Student: What is the target, and where does the antibody sit on it?

Tutor: It is a nuclear transport factor 2 family protein from Actinomycetota. The modelled site spans helices near the N-terminus, an acidic loop and a basic turn between two strands.

Student: Here is the target sequence: MSEQNVQLFQKAYDAFNRRDVEANLALMDDDVEGVPRVAAIESSYHGHEGTRRWWKDLLDAFPDMTAEVGEVRELGDVTVGAVHLRGRGAGSDIPSDQRVWQVCRWRHGKCIWWGIFDAQDEALKAVGLGE

And here is the starting antibody Fv: VH: EVQLLQSGAELVRPGALVKLSCKASGFNITTDLIHWVKQRPEQGLEWFGWINARVEFTIYDPKFQGKASITADTSSNTAYLQLSSLTSEDTAVYYCAGFTNKINALDYWGQGTSVTVSS VL: DVLMTQTPLSLPVSLGDQASISCRSSQSLLHSNGNNYLEWYLQKPGQSPKLLIYKASNRASGVPDRFSGSGSGTDFTLKISRVEAEDLGVYYCFQSNSYPDTFGGGTKLEIK

Tutor: H: and L: mark heavy and light chain residues, numbered sequentially along each chain; residues without a prefix are the target's. All structures and binding outcomes here are a computer model's estimates, not measurements.

Student: What does H:V55->I + H:F99->L do?

Tutor: Predicted affinity falls sharply. In the parent, meaning the best design so far, H:V55 in CDR-H2 nestles against K11, A23 and L27, while H:F99 in CDR-H3 rests on H108. The variant cannot be placed reliably, so the cause is unclear.

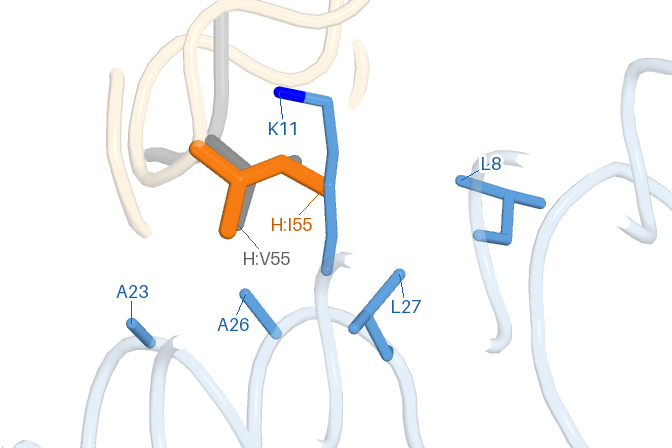
H:V55->I, with the old side chain gray, the new one orange, and target residues including K11, A23 and L27 blue. In every panel, a dashed line is a polar contact in that particular model; a bond that most other predictions lack is treated as absent in the text.

Student: And H:L33->S + H:I59->S + L:S32->T?

Tutor: The predicted effect is negative. H:S33 in CDR-H1 gives up leucine's contact with K110, and H:N101 loses its hydrogen bond there. H:S59 trades packing against Q4 for a hydrogen bond, and L:T32 loses a faint contact with R105. The small serines may cover too little surface.

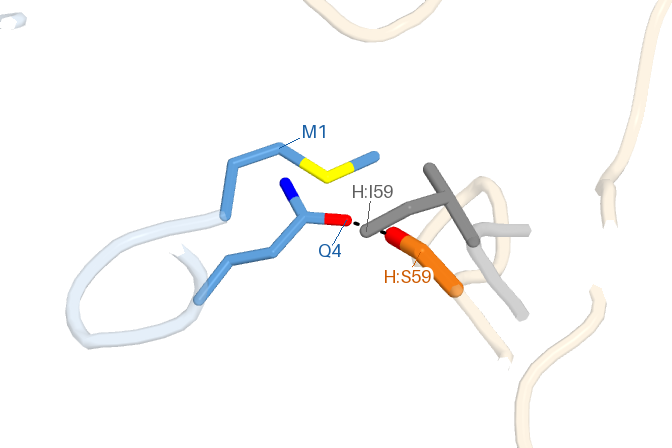
H:I59->S beside M1 and Q4.

Student: What about H:N52->L + H:N101->Y?

Tutor: Predicted affinity rises, and this becomes the parent. H:L52 loses the hydrogen bond to A26's backbone and only grazes the target. H:Y101 exchanges hydrogen bonds with D30 and K110 for one to H108's backbone, and lies against H108 and K110. Its ring may suit this turn, though neither replacement is tested alone.

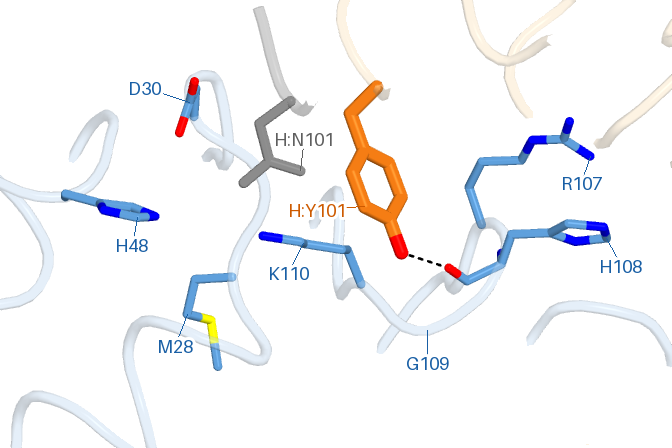
H:N101->Y among D30, H108 and K110.

Student: How does H:V55->I + L:S32->P fare?

Tutor: It is expected to be a much weaker binder, with no dependable placement. The parent's H:V55 touches A23 and L27, and L:S32 in CDR-L1 hydrogen-bonds to D77 and R105. Isoleucine might crowd the helix, while proline lacks serine's hydrogen-bond donors.

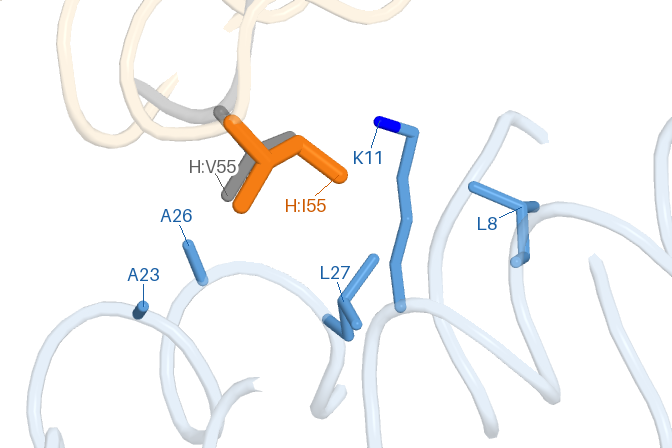
H:V55->I near K11, A23 and L27.

Student: And H:F57->Y + L:H31->R + L:Y37->R?

Tutor: These are predicted to be very harmful together, leaving the complex uncertain. In the parent, H:F57 covers Q4, Q7, L8 and K11, L:H31 hydrogen-bonds to D77 and W106's backbone, and L:Y37 leans on R107. Arginines near the positive R107 could be repelled.

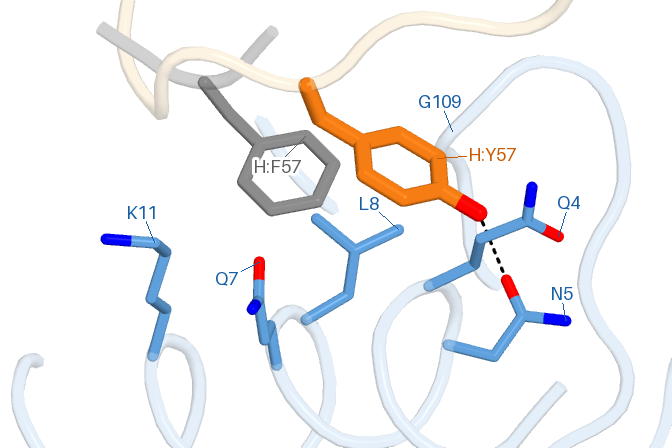
H:F57->Y beside Q4, Q7, L8 and K11.

Student: What happens with L:S96->L + L:D101->S?

Tutor: Predicted affinity drops steeply, and no convincing arrangement emerges. The parent's CDR-L3 holds the turn through hydrogen bonds from L:S96 to R107 and L:D101 to H108. Removing a hydroxyl at one position and a negative charge at the other plausibly undoes that grip.

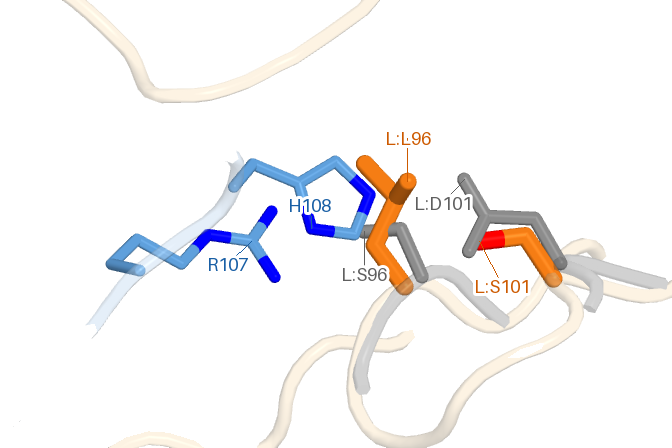
L:S96->L + L:D101->S near R107 and H108, with the variant laid onto the parent's pose.

Student: What about H:F57->H + L:S96->T?

Tutor: This is expected to be a stronger binder, and both replacements carry forward. H:H57 keeps the ring contact with Q7 and L8 while hydrogen-bonding to Q4 and K11. L:T96 retains the bonds to R107, adds packing against H108, and bonds to it through its own backbone. Either replacement could account for the gain.

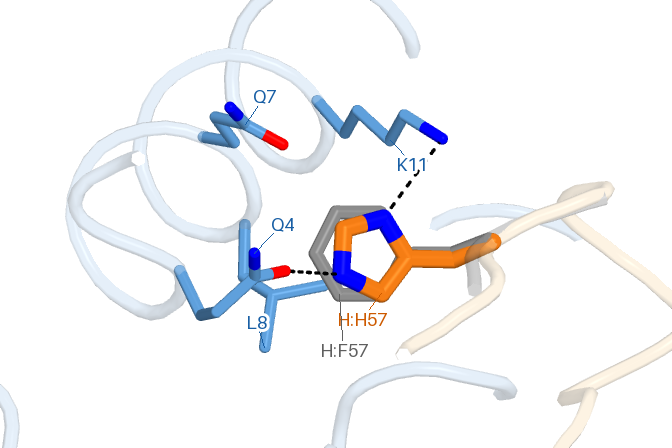
H:F57->H beside Q4, Q7, L8 and K11.

Student: And H:V55->Y + H:F99->V?

Tutor: The predicted effect is strongly negative. The parent has H:V55 against A23 and L27, and H:F99 against H108. Tyrosine may be too bulky for valine's niche, but there is no trustworthy structure to check.

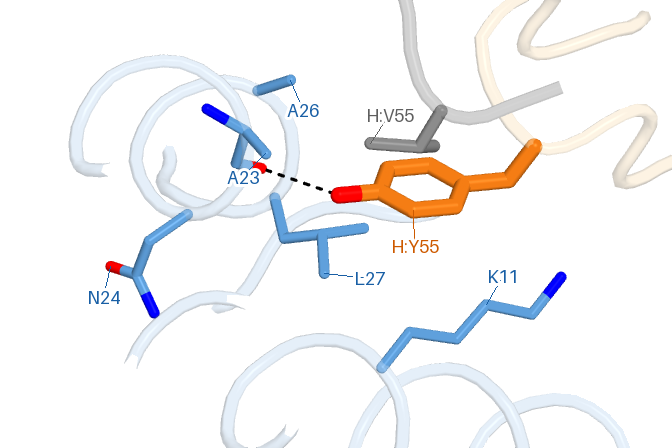
H:V55->Y near K11, A23, A26 and L27.

Student: How about L:N33->M + L:T96->Y?

Tutor: Predicted affinity falls a long way, and the antibody's position is unresolved. In the parent, L:N33 touches I112 and L:T96 fits against R107 and H108. A large ring probably cannot reproduce threonine's close hydrogen bonds.

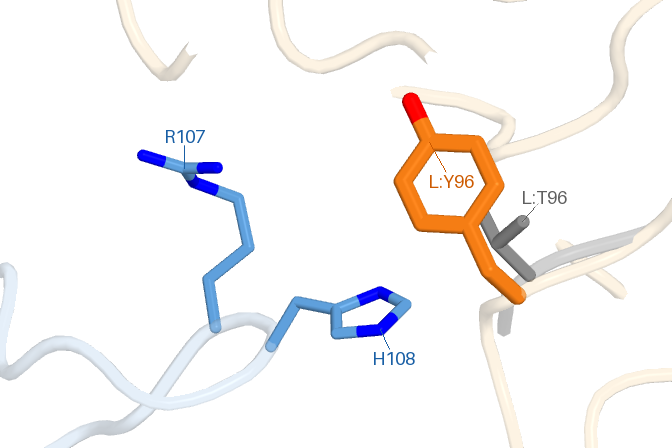
L:T96->Y beside R107 and H108.

Student: What does H:L33->Q + H:H57->F + H:F99->D do?

Tutor: The combination is predicted to be helpful and becomes the parent. Where leucine only brushes H108, H:Q33 hydrogen-bonds to its backbone and side chain and rests against K110. The restored H:F57 covers Q4, Q7 and L8 without histidine's hydrogen bonds, and H:D99 loses most of the H108 contact. H:Y101 also loses its bond to H108. Glutamine's new bonds are a plausible explanation, but its share is not isolated.

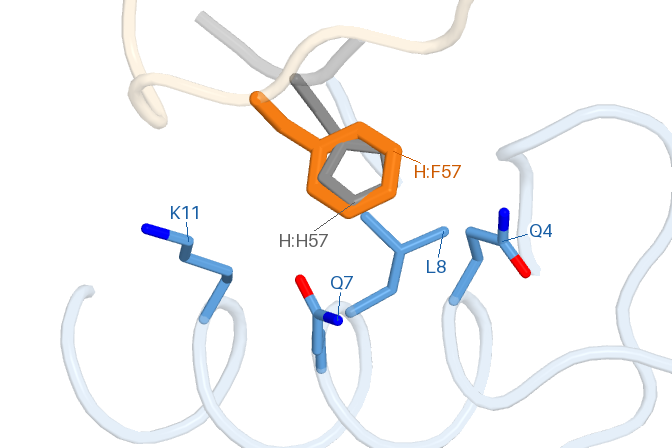
H:H57->F beside Q4, Q7, L8 and K11.

Student: And H:V55->W + H:K102->H?

Tutor: A much weaker binder is expected. Tryptophan keeps valine's neighbours, reaches A15 and bonds to A23's backbone, while H:H102 adds a hydrogen bond to the existing D30 contact. However, the backbones at H:W55 and H:E56 no longer bond to K11. The extra bulk may displace CDR-H2.

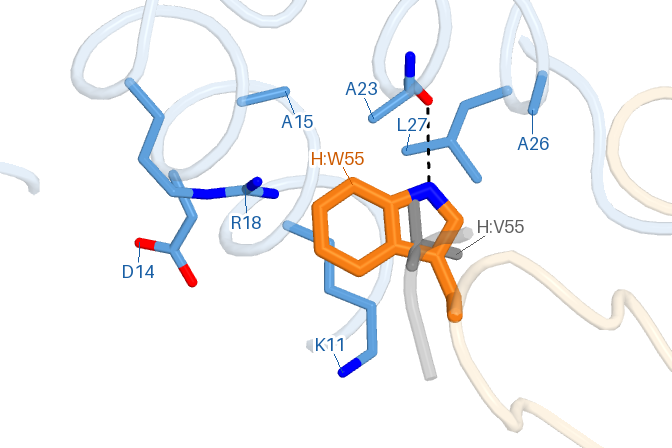
H:V55->W among K11, A15, A23 and L27.

Student: What about H:I59->S + H:N104->D?

Tutor: Predicted affinity falls. H:S59 again swaps packing against Q4 for a hydrogen bond. H:D104 gains a salt bridge with R107, but puts a negative charge beside D29, asparagine's hydrogen-bond partner. That repulsion, or the lost packing, may outweigh the bridge.

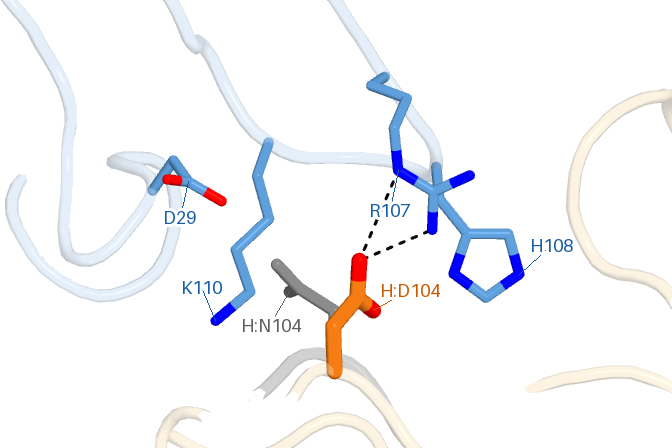
H:N104->D near D29 and R107.

Student: How does H:Q33->A + L:H31->L fare?

Tutor: It is predicted to be very harmful. Alanine loses glutamine's bonds to H108 and its contact with K110. L:L31 stays against R107 and also reaches I112, which suggests that the damage lies more with the missing glutamine.

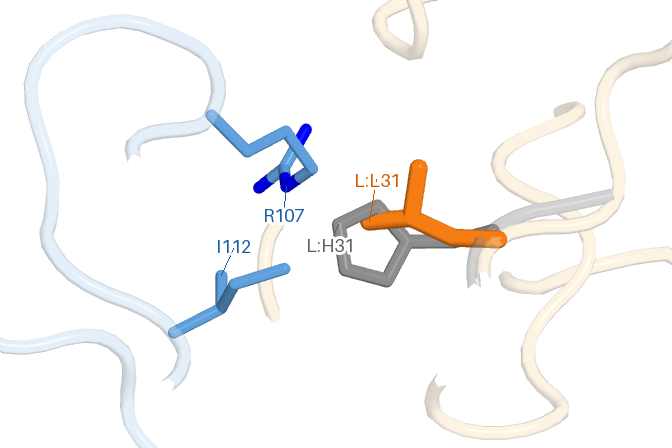
L:H31->L near R107 and I112, with the parent laid onto the variant's pose.

Student: And L:T96->S + L:Y99->D?

Tutor: Predicted affinity falls sharply. Serine preserves the hydrogen bonds to R107, but L:D99 only skims M1, Q4 and H108, whereas tyrosine lies against H108. Losing that aromatic cover may matter, although serine could contribute too.

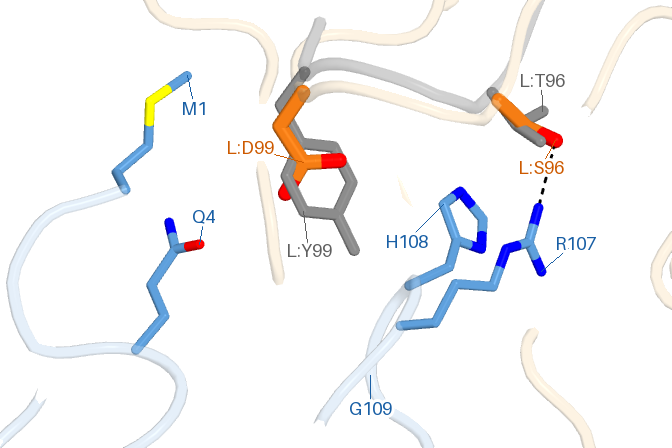
L:T96->S + L:Y99->D near Q4, R107 and H108.

Student: What happens with H:T100->N + H:K102->Q + L:T96->S?

Tutor: The predicted effect is large and negative. Neither H:T100 nor its replacement holds a steady contact, H:Q102 still touches D30, and L:S96 still bonds to R107. Lysine's charge near D30 disappears, as do the contacts of H:Q33 with K110 and H:E56 with K11, but the contacts do not clearly explain so large a fall.

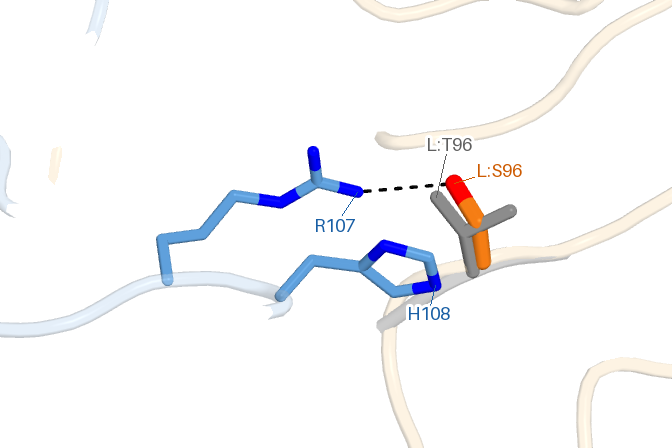
L:T96->S beside R107 and H108.

Student: And L:Y99->F + L:D101->T?

Tutor: This is expected to be a far weaker binder, with no reliable docking. Both parent residues touch H108, and L:D101 hydrogen-bonds to it. The carboxylate, the tyrosine hydroxyl or both may be needed.

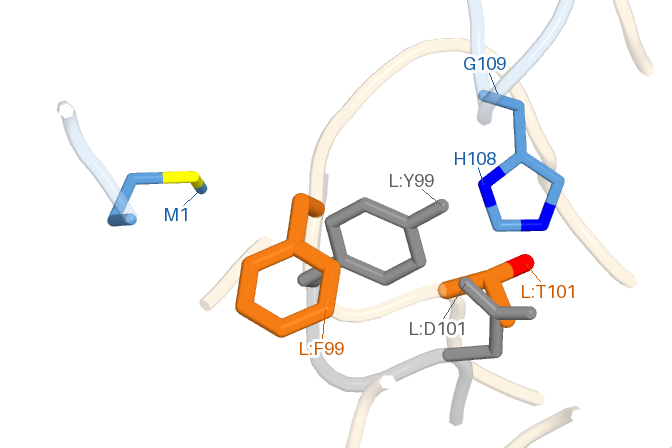
L:Y99->F + L:D101->T near M1, H108 and G109.

Student: Which design comes out best overall?

Tutor: The one carrying H:L33->Q + H:N52->L + H:F99->D + H:N101->Y + L:S96->T, whose predicted affinity is far above that of the start. Its interface is confidently modelled, and its sequence is: VH: EVQLLQSGAELVRPGALVKLSCKASGFNITTDQIHWVKQRPEQGLEWFGWILARVEFTIYDPKFQGKASITADTSSNTAYLQLSSLTSEDTAVYYCAGDTYKINALDYWGQGTSVTVSS VL: DVLMTQTPLSLPVSLGDQASISCRSSQSLLHSNGNNYLEWYLQKPGQSPKLLIYKASNRASGVPDRFSGSGSGTDFTLKISRVEAEDLGVYYCFQTNSYPDTFGGGTKLEIK

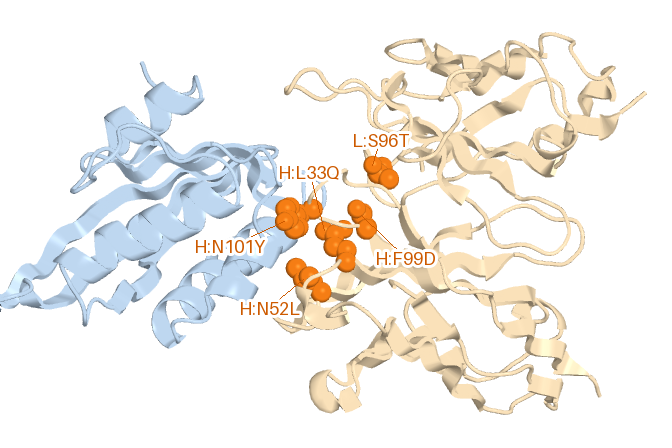
The whole final complex, with the target pale blue, the binder pale orange and side chains that differ from the start as orange spheres.

Student: So what does this target want from a binder?

Tutor: The predictions favor surrounding the R107 and H108 turn with hydrogen-bonding side chains at H:Q33, L:T96 and L:D101, backed by rings at H:W50, L:Y37 and L:Y99. Along the helices, they favor a compact H:V55, a phenylalanine or histidine ring at H:F57, a hydrophobic H:I59, and a positive H:R54 paired with D20. At the acidic loop, H:Y101 and H:K102 meet D30, while the neutral H:N104 bonds to D29.

They disfavor variants that enlarge H:V55, put bulk at L:T96, remove the L:D101 carboxylate, or place like charges near D29 or R107. Since the replacements all come in groups, these preferences for single positions remain inferences.